The target is a bacterial cysteine-rich CPCC domain-containing protein.

Target sequence: MNYACPCCGYLTFDEKPCGSFEICPVCYWEDDNIQNDNPTRKGGANGVCLNEAKKNFAKFGAIKVEFVKTVRKPLPEESSRSID

Starting minibinder sequence: HLSKKEVMYKLDKIEAKLDRLKLRLKDVKNYKSKAEQKEILKEIRNDQMANIANDFKKLAKYVTDPEAIKFFAKLTKFFEKLQKMHEKLWKAVQ

Folding the sequences together gives this model.
Amino acid sequence: MNYACPCCGYLTFDEKPCGSFEICPVCYWEDDNIQNDNPTRKGGANGVCLNEAKKNFAKFGAIKVEFVKTVRKPLPEESSRSID
Amino acid sequence: HLSKKEVMYKLDKIEAKLDRLKLRLKDVKNYKSKAEQKEILKEIRNDQMANIANDFKKLAKYVTDPEAIKFFAKLTKFFEKLQKMHEKLWKAVQ
């Protein structure tokens, strides 16, 4: 059972993202619980806040431009949306 | 009990965390003040470094395959280098 990434929404986490510091392979968001819960909070594990990361993902496919070549497209099983 | 595939998968995840830790440590000097750098170094120690250390601890007992042992040792050495990098940065902001 996979859980949705707080940033991109694809089912890329093996456990509910509540501070595991796991890294989403699709958008490269790192599971920092403080940033997950505070969408305007910059710094932390990701540098950019969650709101900016979402805008960046929509624009160029990753939380930051430097990860565009690192990320991959979601797998078929990751594309089903799940709402906690 | 974890299979070899599961152990290697978990080691790959630790490697990704180590790569991100390295990037965050390199970025510390970009903060304007020693006070900011000191607070960020505390966060890194308490969050990402502690999490990685716990991942190694939890996985160690399942690392029995020769290939997994070699990979585990490589990542342990990588983590040790990043711990030394953190220590240097920490000393510089005291």

All structures and binding effects described here are predicted by computation, not measured.

## Round 1: Position 13

The mutation is lysine 13 to isoleucine, in the binder's first helix, where the lysine forms salt bridges with target Asp14 and Glu22. The calculation strongly disfavors it. No reliable bound pose emerges, probably because a hydrocarbon side chain cannot pair with these carboxylates.

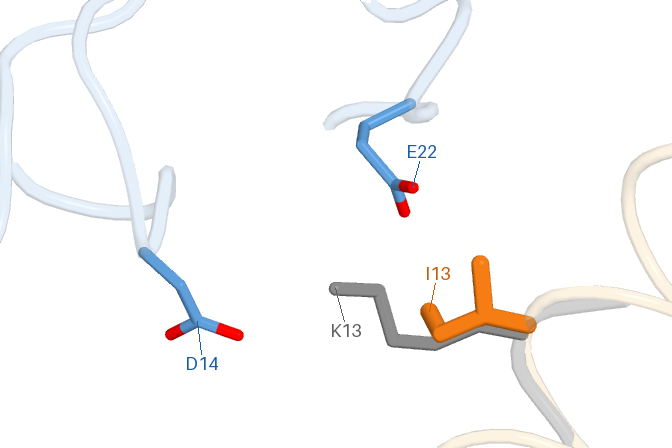
Lysine 13 (gray) to isoleucine (orange), overlaid on the parent pose beside target Asp14 and Glu22 (blue). Only one of the repeated predictions is pictured each time, with dashes for its possible hydrogen bonds; the text counts only contacts that most of the models share.

## Round 2: Positions 16, 17 and 24

This round combines alanine 16 to leucine, lysine 17 to glutamate and arginine 24 to lysine. Ala16 grazes target Ile23, Lys17 engages target Glu22 and the Ser20 backbone, and Arg24 hydrogen-bonds to the backbone of target Gly44. The set is strongly disfavored and yields no convincing complex. Repulsion between Glu17 and target Glu22 is a plausible cause, though not an isolated one.

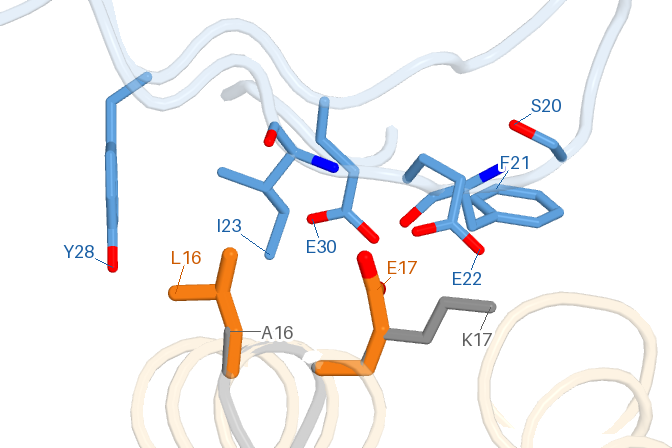
Lysine 17 to glutamate and alanine 16 to leucine, overlaid near target Ser20, Glu22 and Ile23.

## Round 3: Positions 20, 24 and 47

The mutations are arginine 20 to tyrosine, arginine 24 to isoleucine and, in the second helix, aspartate 47 to tyrosine. Arg20 pairs with target Glu30, lies against Ile23, Tyr28 and Phe67, and hydrogen-bonds to Asn46 and the Tyr28 and Ala45 backbones. Arg24 meets target Gly44, and Asp47 target Phe21. The calculation heavily disfavors the trio and cannot place it reliably. Losing the Arg20 network may be sufficient explanation.

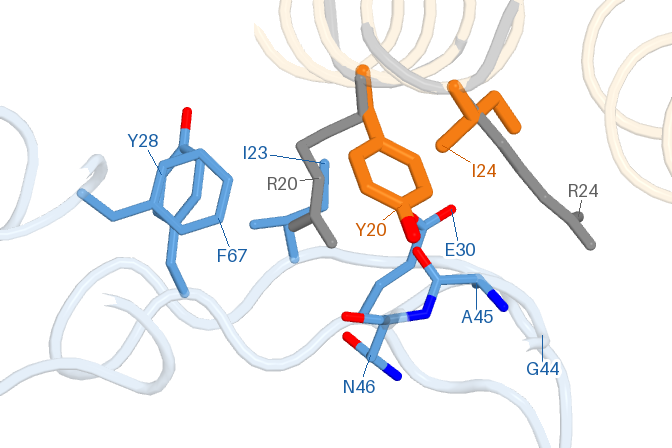
Arginine 20 to tyrosine and arginine 24 to isoleucine, overlaid near target Tyr28, Glu30 and Gly44.

## Round 4: Position 13

Lysine 13 to arginine alters the partner of target Asp14 and Glu22. It is strongly disfavored, with no dependable pose. The charge is conserved, and the parent's contacts do not explain the loss.

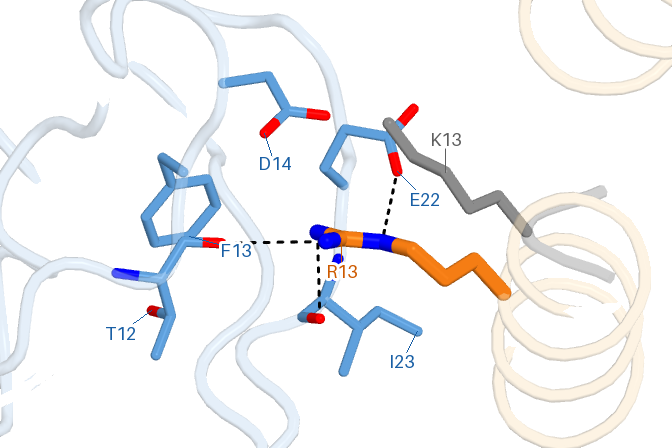
Lysine 13 to arginine, near target Asp14, Glu22 and Ile23.

## Round 5: Position 47

Aspartate 47 to phenylalanine replaces a side chain resting on target Phe21. The calculation disfavors it by a wide margin. No trustworthy complex forms, perhaps because there is too little room for another ring.

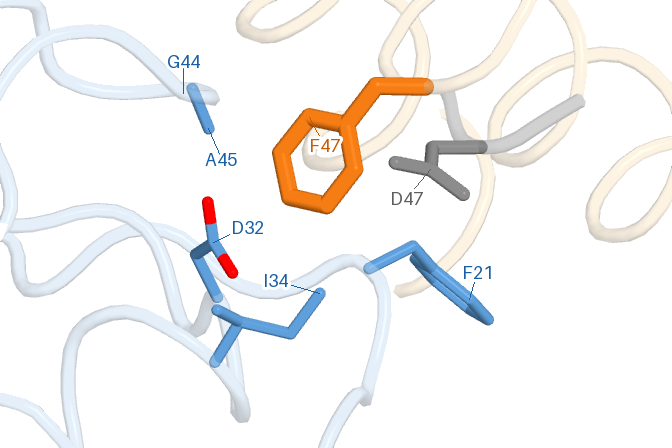
Aspartate 47 to phenylalanine, near target Phe21, Asp32 and Ile34.

## Round 6: Position 51

Asparagine 51 to valine changes a second-helix residue that touches target Phe21 and hydrogen-bonds to the Ser20 backbone. The mutation is favored and enters the parent sequence. Val51 keeps the ring contact, while both it and binder Lys17 now lack hydrogen bonds to target Ser20. A compact nonpolar neighbor for the ring apparently outweighs those losses.

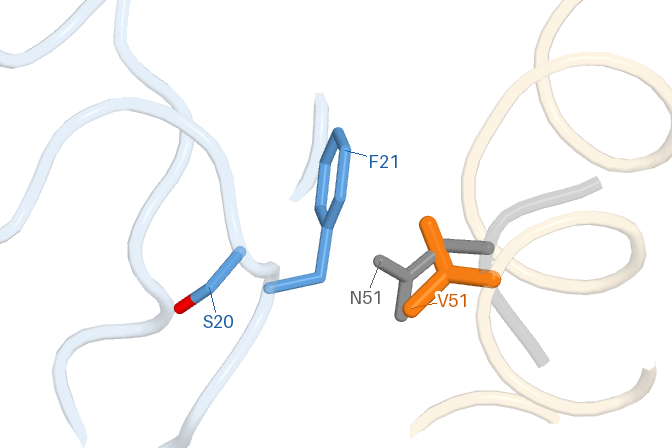
Asparagine 51 to valine, beside target Ser20 and Phe21.

## Round 7: Positions 9, 20 and 24

Tyrosine 9 to phenylalanine accompanies arginine 20 to leucine and arginine 24 to tyrosine. The old residues make polar contacts with target Asp14, the Glu30 region and Gly44, respectively. Strongly disfavored by the calculation, the variant has no settled binding mode. Stripping away hydroxyl and guanidinium donors probably leaves target oxygens unsatisfied.

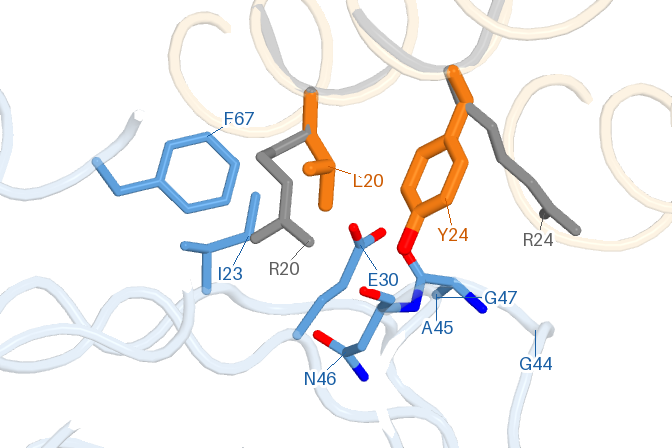
Arginine 20 to leucine and arginine 24 to tyrosine, overlaid near target Glu30, Gly44 and Phe67.

## Round 8: Position 48

Glutamine 48 to arginine affects a second-helix residue that lies on target Phe21 and hydrogen-bonds to Glu30. The calculation strongly disfavors it and finds no credible pose. A cation beside a carboxylate looks reasonable, so the cause is unclear.

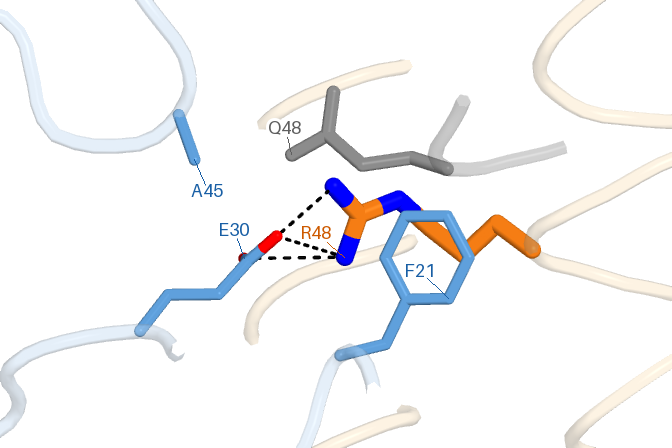
Glutamine 48 to arginine, near target Phe21, Glu30 and Ala45.

## Round 9: Positions 17, 43 and 47

The mutations are lysine 17 to glutamate, glutamate 43 to tyrosine and aspartate 47 to asparagine. Lys17 pairs with target Glu22, Glu43 skims target Gly44, and Asp47 touches target Phe21. This combination is heavily disfavored, and its placement is uncertain. As in round 2, charge reversal at position 17 is a likely but unproven cause.

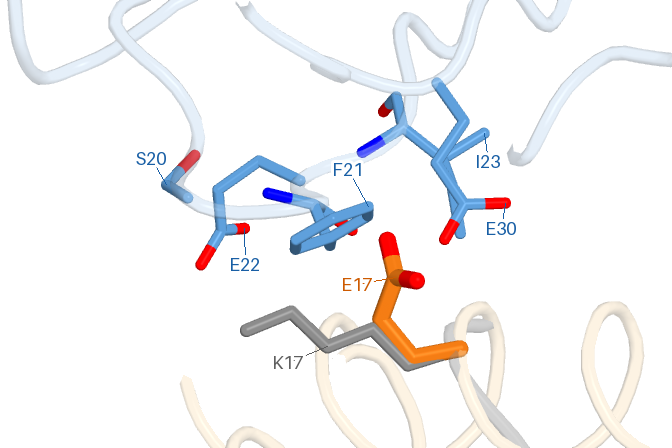
Lysine 17 to glutamate, overlaid near target Ser20, Glu22 and Ile23.

## Round 10: Positions 13, 16, 24 and 48

This round joins lysine 13 to arginine, alanine 16 to threonine, arginine 24 to threonine and glutamine 48 to arginine. On the target, Lys13 reaches Asp14 and Glu22, Ala16 brushes Ile23 and Tyr28, Arg24 bonds to Gly44, and Gln48 meets Phe21 and Glu30. The calculation favors the set, and all four mutations pass into the parent sequence.

Arg13 pairs with target Glu22 and hydrogen-bonds to the backbone of Ile23, a residue that binder Thr16 now rests against. Arg48 forms a salt bridge with target Glu30 and lies along Phe21 and Ala45. Thr24 only grazes the target. Elsewhere, Lys17 gains contacts with target Ser20 and Phe21, Glu43 pairs with target Arg41, and Tyr9 loses its hydrogen bond to target Asp14.

Both new arginines are disfavored singly, so their effects evidently depend on context. Shortening residue 24 might make room for Arg48, but no single mutation can be credited.

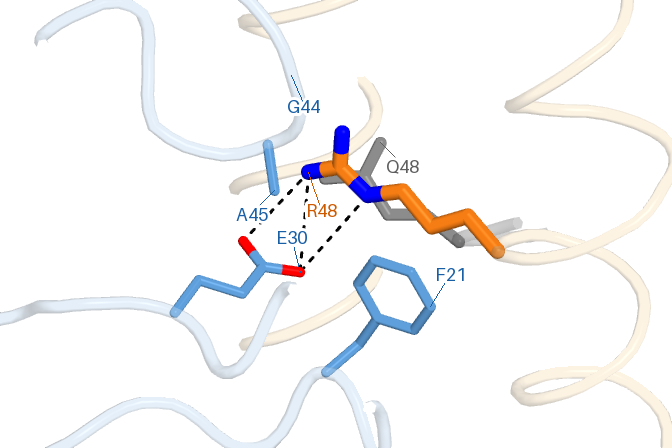
Glutamine 48 to arginine, near target Phe21, Glu30, Gly44 and Ala45.

## Round 11: Position 17

Lysine 17 to methionine changes a residue that lies across target Phe21, Glu22 and Ile23, pairing with Glu22 and bonding to the Ser20 backbone. It is strongly disfavored, leaving no reliable pose. Methionine has similar reach but no ammonium group, which suggests that the charged tip matters.

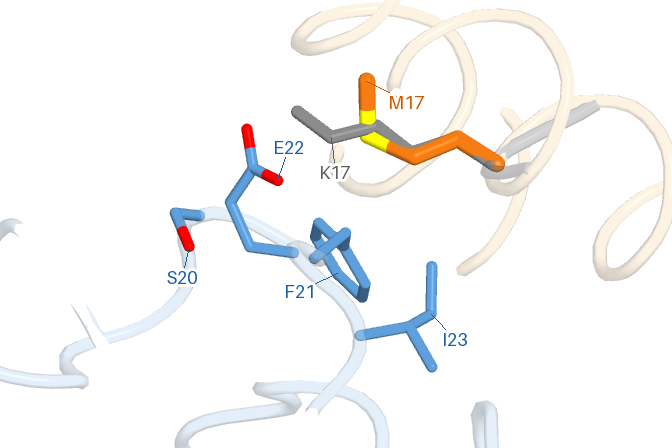
Lysine 17 to methionine, overlaid near target Ser20, Phe21, Glu22 and Ile23.

## Round 12: Position 62

Tyrosine 62 to aspartate alters a second-helix site with no persistent target contact. The calculation is essentially indifferent, and the parent sequence stands. Asp62 also makes no lasting contact, which probably explains the tolerance.

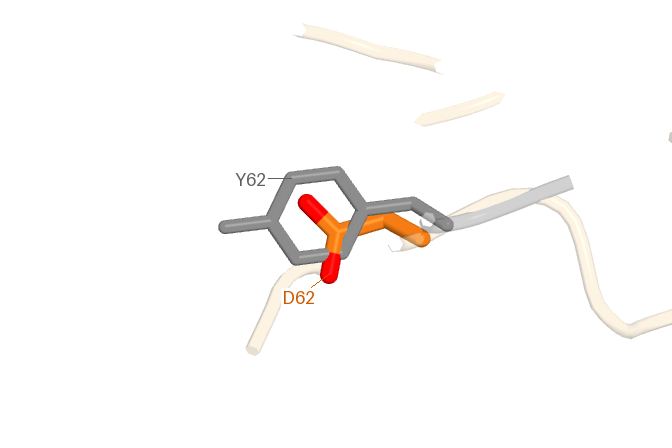
Tyrosine 62 to aspartate, with no target residue close enough to show.

## Round 13: Position 13

Arginine 13 to tyrosine replaces the partner of target Glu22 and the Ile23 backbone. The calculation sharply disfavors it and gives no convincing complex. Like isoleucine, tyrosine lacks the positive charge this acidic patch appears to need.

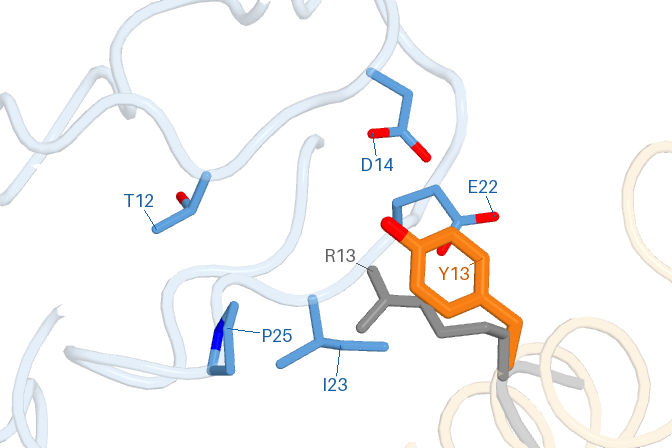
Arginine 13 to tyrosine, overlaid near target Asp14, Glu22 and Ile23.

## Round 14: Position 7

Valine 7 to threonine changes a first-helix residue without sustained target contact. Neither clearly favored nor disfavored, it is not carried forward. Thr7 is similar in size and likewise stays off the target, so presumably little is disturbed.

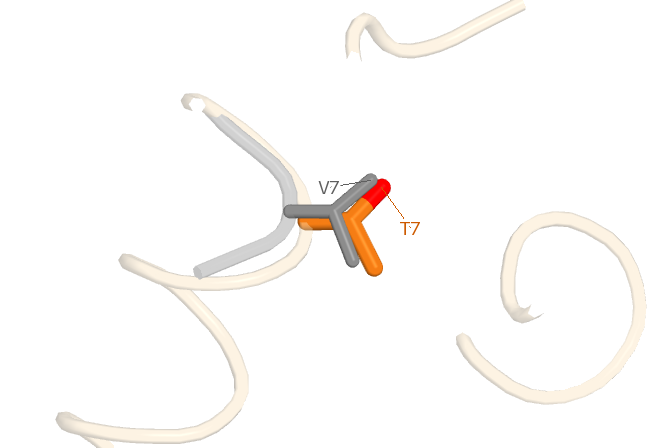
Valine 7 to threonine, with no target residue near enough to draw.

## Round 15: Position 20

Arginine 20 to methionine acts on the network involving target Ile23, Tyr28, Glu30, Ala45, Asn46 and Phe67. The mutation is strongly disfavored, and no dependable pose remains. Nonpolar packing alone apparently cannot replace the guanidinium's charge and hydrogen bonds, consistent with rounds 3 and 7.

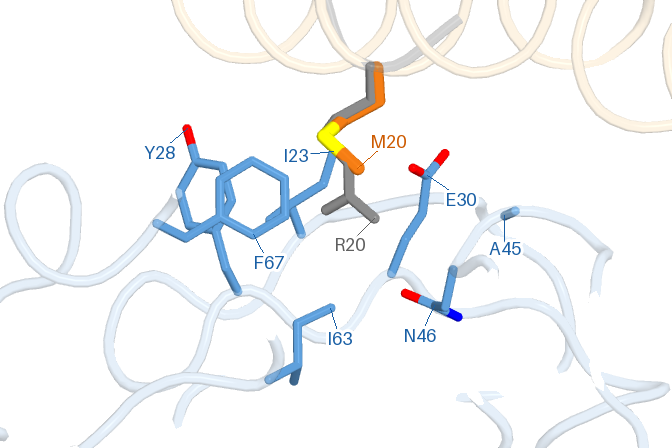
Arginine 20 to methionine, overlaid near target Tyr28, Glu30, Asn46 and Phe67.

## Round 16: Positions 9, 29 and 47

The mutations are tyrosine 9 to arginine, lysine 29 to proline and aspartate 47 to asparagine. Of the old residues, only Asp47 steadily touches the target, at Phe21. Favored by the calculation, the variant becomes the parent sequence. Arg9 forms a salt bridge with target Asp14, Asn47 stays against target Phe21, and Pro29 makes no lasting contact. The new ion pair and the removal of a negative charge facing an acidic target may both help, although their effects are not separated.

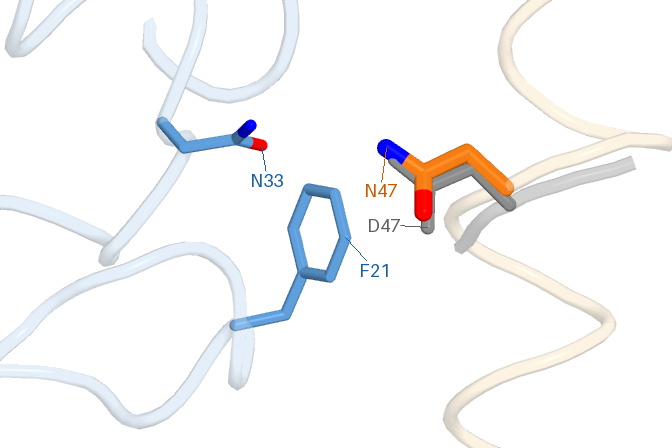
Aspartate 47 to asparagine, beside target Phe21 and Asn33.

## Round 17: Position 40

Isoleucine 40 to leucine reshapes a second-helix side chain that just reaches target Gly44. The calculation favors the mutation, and it is kept. Leu40 sits against Gly44, probably because moving the branch outward brings a methyl group closer to the glycine's exposed backbone.

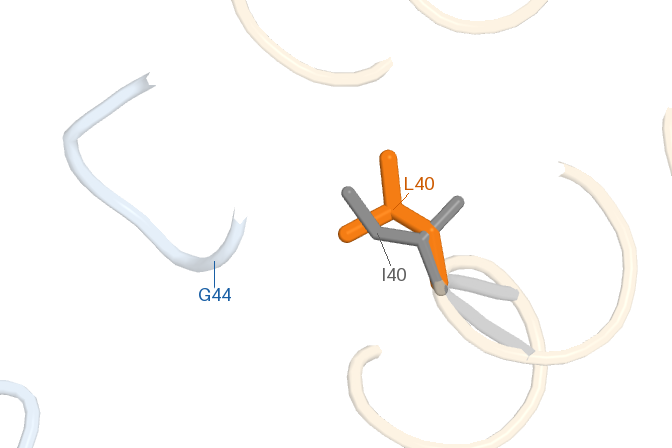
Isoleucine 40 to leucine, beside target Gly44.

## What the target asks of a binder

The best design carries the mutations of rounds 6, 10, 16 and 17, and the calculation favors it greatly over the start.

Final sequence: HLSKKEVMRKLDRIETKLDRLKLTLKDVPNYKSKAEQKELLKEIRNNRMAVIANDFKKLAKYVTDPEAIKFFAKLTKFFEKLQKMHEKLWKAVQ

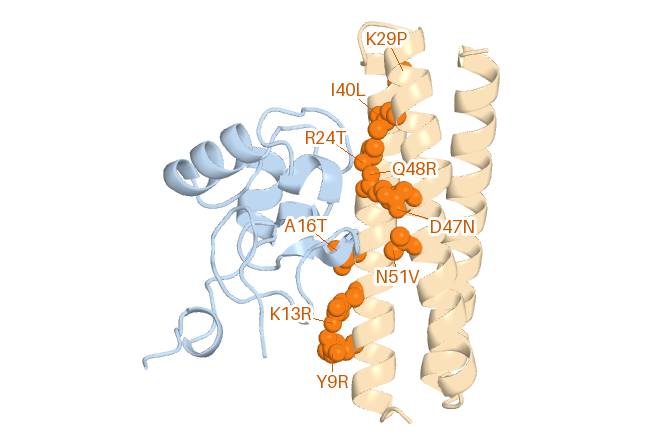
The final complex, with the target pale blue, the binder pale orange and the mutated side chains as orange spheres.

The predictions favor positive side chains facing the target's carboxylates: Arg9 and Arg13 at Asp14, Arg13 and Lys17 at Glu22, and Arg20 and Arg48 at Glu30. Lys17 and Arg20 also supply backbone hydrogen bonds and packing. Arg13 and Arg48 are favored only when introduced together with Thr16 and Thr24, so matching charge is not sufficient.

Around these ion pairs, modestly sized side chains supply the predicted fit: Thr16 on target Ile23, Leu23 on target Phe67, Leu40 on target Gly44, and Asn47 and Val51 on target Phe21. The changes tried at binder positions 7 and 62 matter little. The predictions argue against an aromatic ring at binder position 47 and against giving up the positive charge at 13, 17 or 20.